# Replacements in a minibinder against Armadillo repeat-containing protein 8

The target is Armadillo repeat-containing protein 8 from asterids.

Target sequence: MCLIAINNTSPCYLLVVGTKTKLMFILLELLDDPGEVGDEAAFALSSLISEKEDLQKLAFEANVVDKLCNHLQKGSLQAKRIQGILLALADLCSQLESCRSRFLSLQVLNLVTDALTHDSAVVRAAACICLKSVSRSVKNLSAGNFMNEVIVIPMVQLLHDSSTSVQVAALGALSNIVVDFTTHKSVFIQHGGVKQLVELSKSMDSAIRVNAVWALRNLLFLTDNRCKEGIFLELTATDTNKPN

Starting binder sequence: MTEEEKKEFMEILSKVKYYADYGNKKDLKEGLEILKNMDVSDADEEVKELHQYYMYKVEDYLR

Backbone model:
Amino acid sequence: MCLIAINNTSPCYLLVVGTKTKLMFILLELLDDPGEVGDEAAFALSSLISEKEDLQKLAFEANVVDKLCNHLQKGSLQAKRIQGILLALADLCSQLESCRSRFLSLQVLNLVTDALTHDSAVVRAAACICLKSVSRSVKNLSAGNFMNEVIVIPMVQLLHDSSTSVQVAALGALSNIVVDFTTHKSVFIQHGGVKQLVELSKSMDSAIRVNAVWALRNLLFLTDNRCKEGIFLELTATDTNKPN
Amino acid sequence: MTEEEKKEFMEILSKVKYYADYGNKKDLKEGLEILKNMDVSDADEEVKELHQYYMYKVEDYLR
Repeated sequence: MCLIAINNTSPCYLLVVGTKTKLMFILLELLDDPGEVGDEAAFALSSLISEKEDLQKLAFEANVVDKLCNHLQKGSLQAKRIQGILLALADLCSQLESCRSRFLSLQVLNLVTDALTHDSAVVRAAACICLKSVSRSVKNLSAGNFMNEVIVIPMVQLLHDSSTSVQVAALGALSNIVVDFTTHKSVFIQHGGVKQLVELSKSMDSAIRVNAVWALRNLLFLTDNRCKEGIFLELTATDTNKPN
Repeated sequence: MTEEEKKEFMEILSKVKYYADYGNKKDLKEGLEILKNMDVSDADEEVKELHQYYMYKVEDYLR
């Protein structure tokens, strides 16, 4: 309650930010613990910096993006730690272009795309959320060698995921990607993405329906006439119904 | 539309572009309101396409 009511210039807010800054650095040190303490620290760090731009800026200055990526590279991490790291990266990349640019400069995008096929649904969903956040760096992603296939193909496969949370996260990431990247539209269409979106737009789950419609809207934007016609045929095919 | 009207639209869209590239959640919400208050019905196709592009882009970033 008190934190929600306080603006950035109040003395109470400055004291709270100072305390949270100390906690952030403690959690960063605890990330080095190879056991359960490090697992909890990763998730706690994600929760602490979420939607707090001042802390996110301090995290960038403290090389937190580098530290998080280094931990992902170690391998053999528990799902909770991978999830916490990916959500922390997603939070940083959602707010700060400097974080997005730093993440991409480290050339470790494969660590996130590998997480799309992880056994744990919470890891797969966190990977989607991280990719959605990173995709705001359109110029950098457009220059990347693997952006067309490495991102889109696994994301289309996640539209079939057994977890509805993963499906929703994948739809959210795909809707961002298709609005900005003409090449990703083509790959998405070639791999049956339109048919998937049309089916998902008729799902009984309202979150899936809404996100599928958002993705279709973005896919149709500035798409050439042949692609639009193909999408239209998919939509009308599902409406014309077969014999009862 | 006039060259002056087009220049005004492009200046507004440039501010929204800056918000889309660098802005936080508050900036994105402001950009969306700016876009919603623009009347581009009589504008050139280029202005209409950029307006719609940024509308979709900012809406997706806010989801």

All structures and outcomes described here are computed, and none rests on a binding measurement.

## Design 1: F9Y and Y56I

With F9Y in helix 1 and Y56I in helix 3, the binder ranks better than the starting sequence, the initial reference. Position 9 makes no stable contact with the target as either residue. At position 56, isoleucine packs against target R217 and F221 as tyrosine does, so a branched aliphatic side chain can cover this surface without a ring or hydroxyl. The gain cannot be assigned to either replacement alone, and both are carried into the new reference.

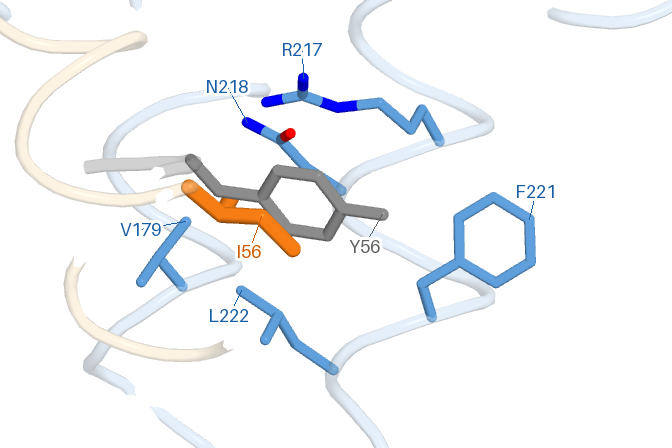
Y56I beside target R217, F221 and L222, with the old side chain in gray, the new one in orange and target residues in blue. Here and below, any dashes link polar atoms that lie close in one sampled model; only those that persist from model to model count as bonds in the text.

## Design 2: M10F

M10F, in helix 1, is predicted to be harmful and is not kept. Neither methionine nor phenylalanine engages the target consistently, so the contacts do not explain the result. A rigid ring may fit the binder's own fold less well than flexible methionine.

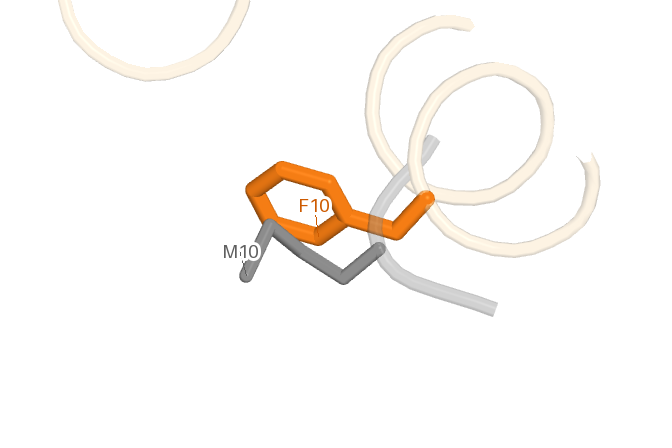
M10F, with no target residue near enough to be drawn.

## Design 3: R63L

Predicted affinity decreases with R63L, at the binder's C terminus. In the reference, arginine packs against target W214 and hydrogen-bonds to target S175 and N211, although it lies near the like charge of target K132. Leucine removes that possible repulsion and retains the tryptophan contact, but its side chain cannot form hydrogen bonds. Their loss appears to outweigh any electrostatic relief, and R63 stays.

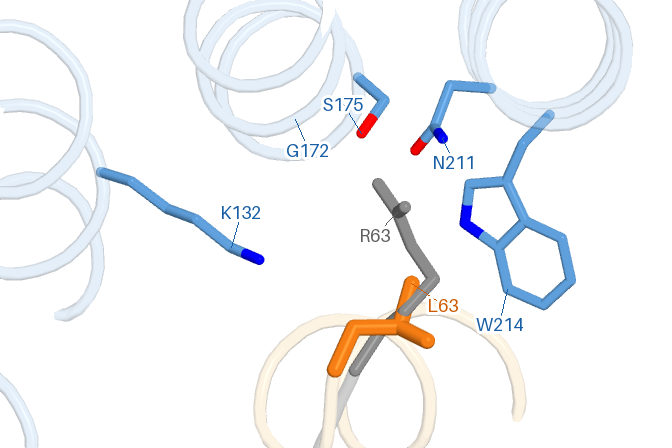
R63L with target K132, S175, N211 and W214.

## Design 4: R63Y

The calculation disfavors R63Y. Tyrosine only grazes target K132, reproducing neither the hydrogen bonds of arginine nor its packing against target W214. Elsewhere, binder K57 gains a hydrogen bond to target N176 and packing against target V179, while binder Y61 loses its packing against N176. The ring seems poorly placed to substitute for the long, flexible arginine, and the reference is unchanged.

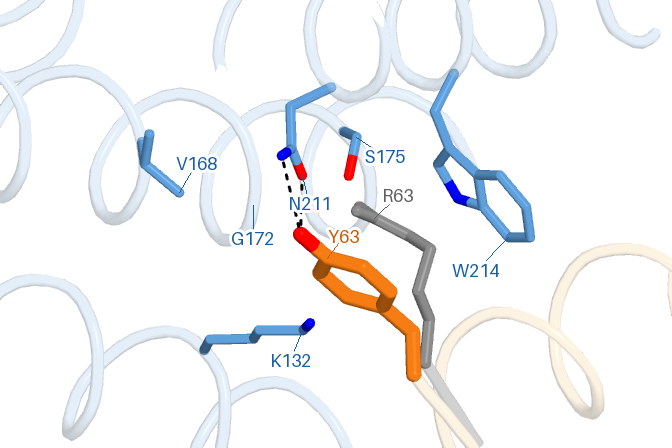
R63Y among target K132, S175, N211 and W214.

## Design 5: L50I and E59R

The design combining L50I and E59R, both in helix 3, is predicted to bind worse and is dropped. Position 50 has no persistent target contact before or after. Binder E59 packs against target W214 and forms a salt bridge with target R217. Arginine preserves the packing but turns the ion pair into neighboring positive charges. That is a plausible cost, although this design does not separate it from the effect of L50I. Binder K57 also gains packing against target V179 and D180.

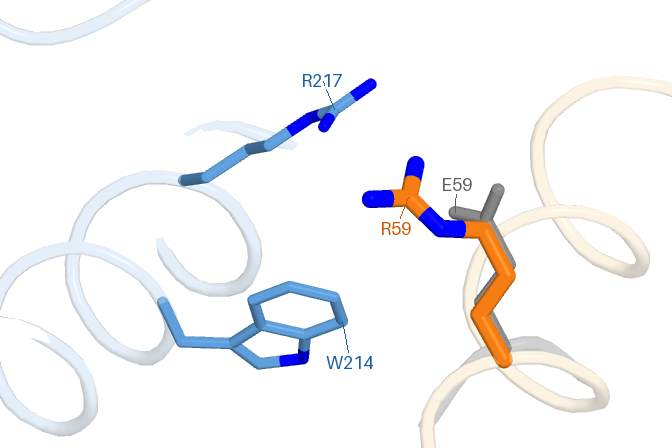
E59R next to target W214 and R217.

## Design 6: D60Y

D60Y, in helix 3, ranks far worse. The reference aspartate hydrogen-bonds to target S175, W214 and N218 and to the backbone of target N176, against which it also packs. The tyrosine variant cannot be placed on the target with confidence, so its contacts are unknown. A large aromatic side chain probably does not fit this closely surrounded site. The replacement is discarded.

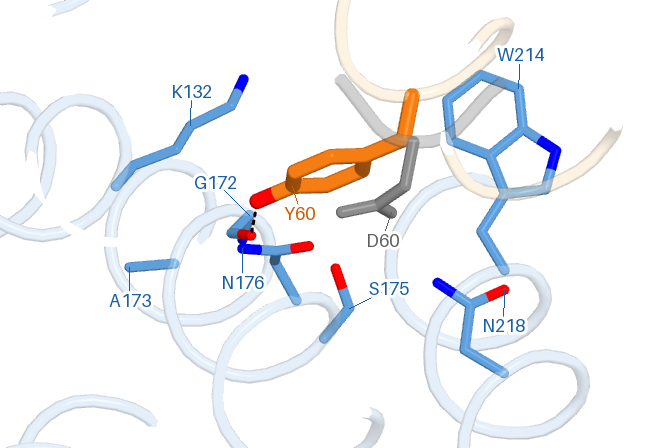
D60Y with target S175, N176, W214 and N218.

## Design 7: L50I

On its own, L50I lowers predicted affinity, and leucine is retained. Neither residue makes lasting contact with the target. The cause may lie within the binder, since branching close to the backbone changes how a side chain packs in a helix. This result also means that the decline in design 5 cannot be attributed to E59R alone.

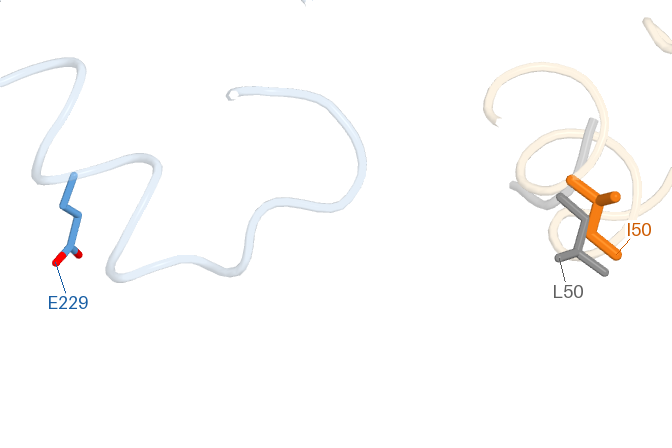
L50I with target E229.

## Design 8: K25R and R63A

Together, K25R in helix 2 and R63A at the C terminus are disfavored by the calculation. Position 25 keeps its backbone hydrogen bond to target Q95 but loses the salt bridge with target E51. Alanine at position 63 still touches target W214, without the hydrogen bonds to target S175 and N211.

Binder D60 gains a salt bridge with target R217 and binder K57 packs against target V179, whereas binder Y61 no longer packs against target N176. The outcome agrees with the earlier losses of R63, but either replacement could contribute, and neither is kept.

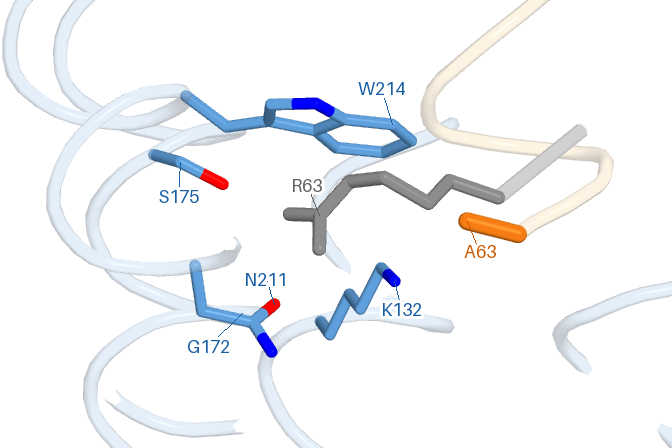
R63A near target K132, S175, N211 and W214.

## Design 9: K25Q and E49S

The pair K25Q and E49S is predicted to be harmless, ranking about level with the reference. Glutamine gives up the salt bridge with target E51, maintains the backbone hydrogen bond to target Q95 and adds packing against that residue. Position 49, in helix 3, has no regular target contact in either form, and binder D60 gains packing against target S175. The salt bridge thus seems dispensable, or its loss is offset by the other changes. The reference stays as it is.

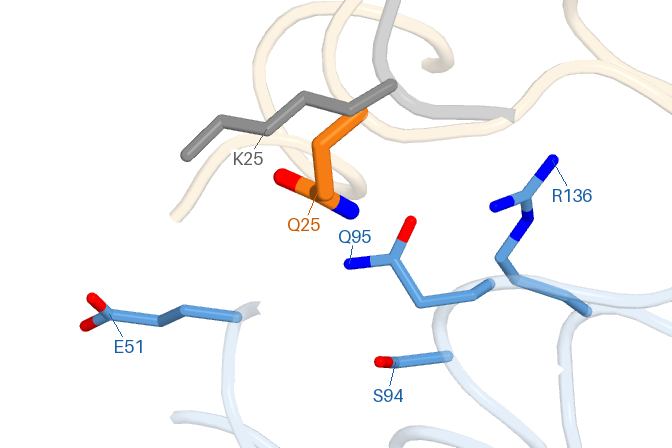
K25Q with target E51, S94, Q95 and R136.

## Design 10: D60T

Predicted affinity increases with D60T. Threonine keeps the hydrogen bond to target N218 and the packing against target N176. It gives up the other hydrogen bonds of aspartate and instead packs against target S175 and V179. Binder K57 gains contact with V179 as binder Y53 loses it, and a backbone hydrogen bond between binder Y19 and target R136 disappears.

A likely explanation is that threonine, unlike tyrosine, is small enough for the site, and that it offers a hydroxyl and a methyl group without the cost of burying a charge. D60T joins F9Y and Y56I in the new reference.

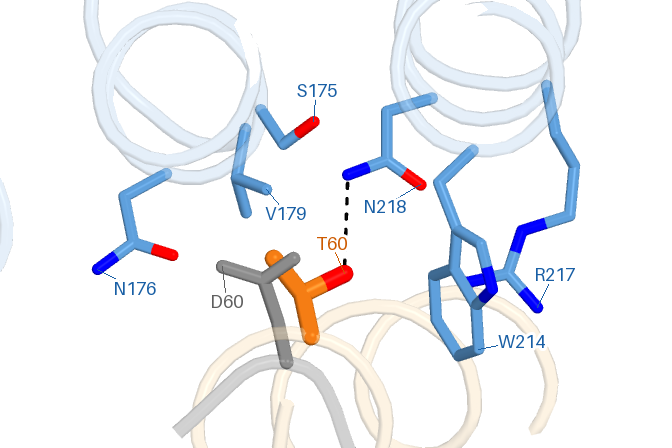
D60T surrounded by target S175, N176, V179 and N218.

## Design 11: D21N and Y53D

A binder carrying D21N in helix 1 and Y53D in helix 3 is predicted to bind far worse. Binder D21 makes a backbone hydrogen bond to target R100, whereas asparagine has only marginal contact with target E97, R100 and R136. Binder Y53 both hydrogen-bonds to and packs against target D180. Aspartate loses these interactions and rests against target L222.

A carboxylate is probably ill suited to a site flanked by an acidic residue and a hydrophobic one, but the share of each replacement is unresolved. Both are discarded.

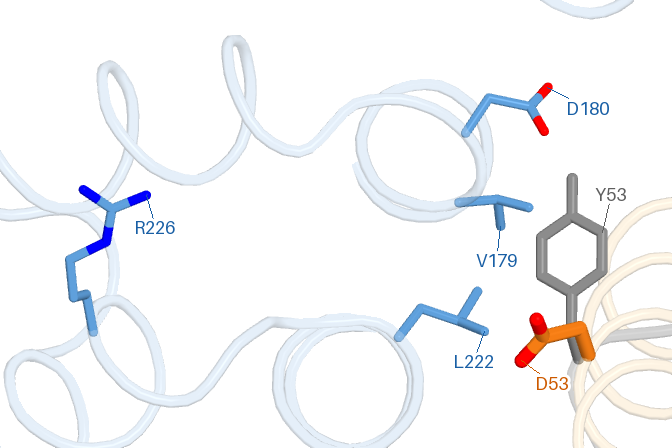
Y53D with target V179, D180, L222 and R226.

## Design 12: G23L

G23L, in the loop between helices 1 and 2, causes a large decrease in predicted affinity. The backbone hydrogen bond to target R136 is present with either residue, so the contacts leave the decline unexplained. Glycine may permit a turn geometry or a close approach to the target that leucine cannot easily match. G23 remains in the reference.

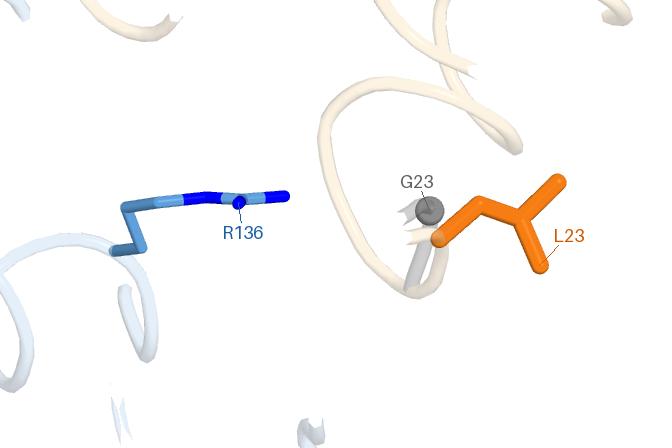
G23L beside target R136.

## Design 13: A20I and R63Y

Combining A20I in helix 1 with R63Y gives a design that ranks worse and is not kept. Position 20 preserves its backbone hydrogen bond to target R136. In the current reference, binder R63 only packs against target W214, and tyrosine packs against both W214 and target N211.

Other contacts shift in both directions. Binder Y19 regains its backbone hydrogen bond to target R136, and binder Q52 meets target F221. Binder K57 moves its packing from target V179 to D180, and binder N24 loses packing against target E53. These changes identify no single cause.

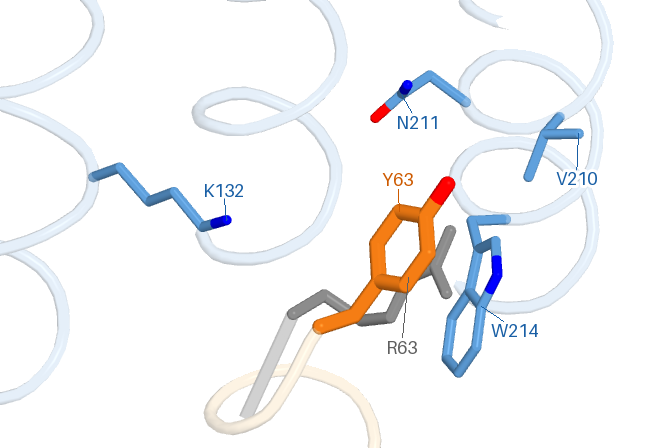
R63Y with target K132, V210, N211 and W214.

## Design 14: Q52M

Q52M, in helix 3, leaves predicted affinity essentially unchanged. Glutamine has no stable target contact in the reference, while methionine reaches target F221. Methionine generally packs well against aromatic rings, but this contact may be too peripheral to matter. The replacement is not carried forward.

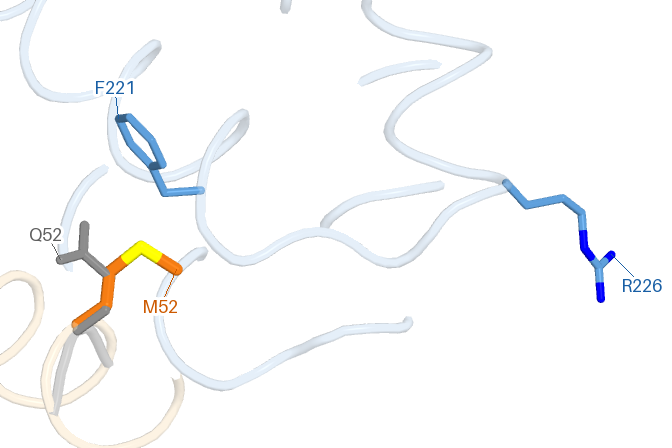
Q52M near target F221 and R226.

## Design 15: L50H and E59I

The helix 3 replacements L50H and E59I are jointly predicted to be harmful. Isoleucine at position 59 maintains packing against target W214 but cannot form the salt bridge with target R217, and binder Y53 loses its packing against target D180. Histidine at position 50, like leucine, makes no sustained target contact and might disturb the binder's own packing. As in design 5, loss of the salt bridge coincides with a change at position 50, so its cost is uncertain. The reference stands.

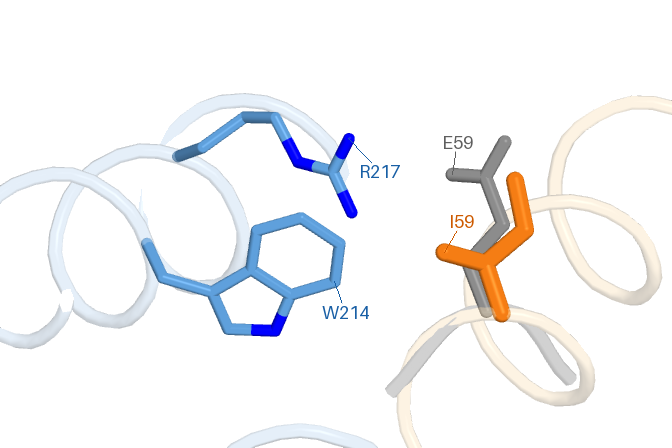
E59I with target W214 and R217.

## Design 16: Y53Q

The Y53Q design is predicted to bind worse. Glutamine lies against target L222 and loses both the hydrogen bond and the packing that tyrosine makes with target D180. Binder K57 gains packing against D180 and binder Y61 a hydrogen bond to it, while binder D21 loses its backbone hydrogen bond to target R100. Polarity alone appears insufficient at position 53, where the tyrosine ring may both supply packing surface and position the hydroxyl. Y53 is retained.

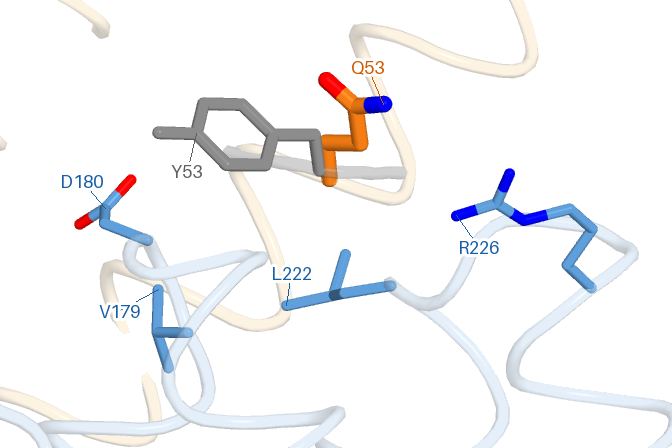
Y53Q beside target V179, D180, L222 and R226.

## Design 17: Y53H and R63A

The calculation disfavors Y53H combined with R63A, and neither is adopted. Histidine preserves the hydrogen bond to target D180 but not the packing against it. Alanine, like the reference arginine, contacts target W214. The result is consistent with position 53 needing both interactions, although shortening residue 63 could also account for it.

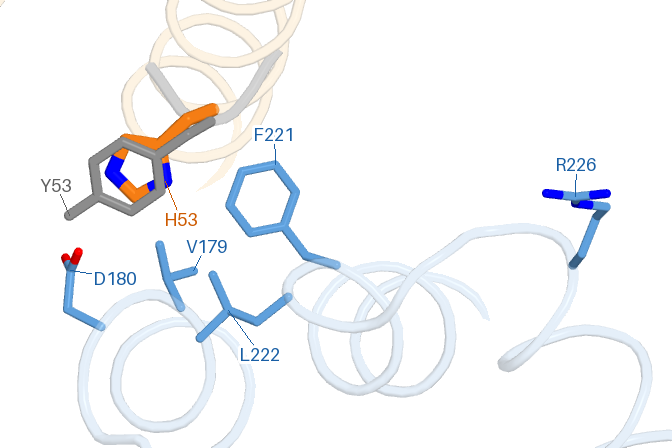
Y53H with target V179, D180, F221 and L222.

## The final design: F9Y, Y56I and D60T

Design 10 is the best overall. It ranks far better than the starting binder, and its interface is predicted with confidence.

Final binder sequence: MTEEEKKEYMEILSKVKYYADYGNKKDLKEGLEILKNMDVSDADEEVKELHQYYMIKVETYLR

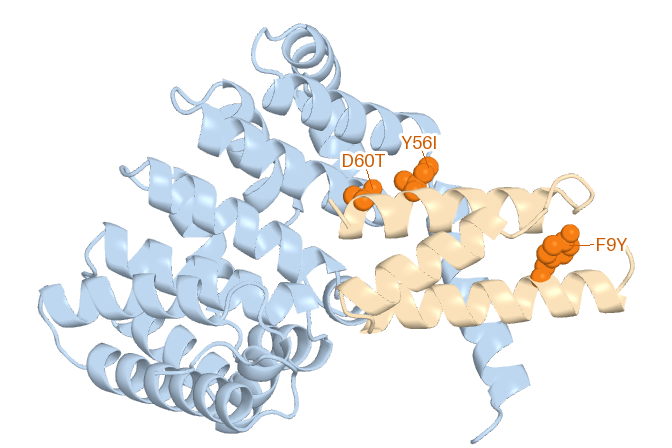
The final complex, with the target in pale blue, the binder in pale orange and the side chains that differ from the start as orange spheres.

## What the predictions favor against this target

Binder helix 3 carries much of the modelled interface. The predictions favor a small, neutral, hydrogen-bonding residue at position 60, where threonine fits among target S175, N176, V179 and N218. They also favor tyrosine at position 53, facing target D180, and arginine at position 63, against target W214. Isoleucine at position 56 suits the surface formed by target R217, F221 and L222, although its benefit is seen only together with F9Y. Binder K57 and E59 complement the charges of target D180 and R217, respectively, and binder Y61 packs against target R136 and N176, but their individual contributions are not isolated.

A second patch, around the loop between helices 1 and 2, makes extensive use of backbone hydrogen bonds. These link binder A20 and G23 to target R136, binder D21 to target R100 and binder K25 to target Q95. The predictions favor keeping glycine at position 23, whereas position 25 tolerates glutamine, at least alongside E49S.

The changes most strongly disfavored are tyrosine at position 60, leucine at position 23 and the combination of D21N with Y53D. Binder M10 and L50 are also best preserved despite lacking stable target contacts, and an added hydrophobic contact, as at position 52, does not by itself raise predicted affinity.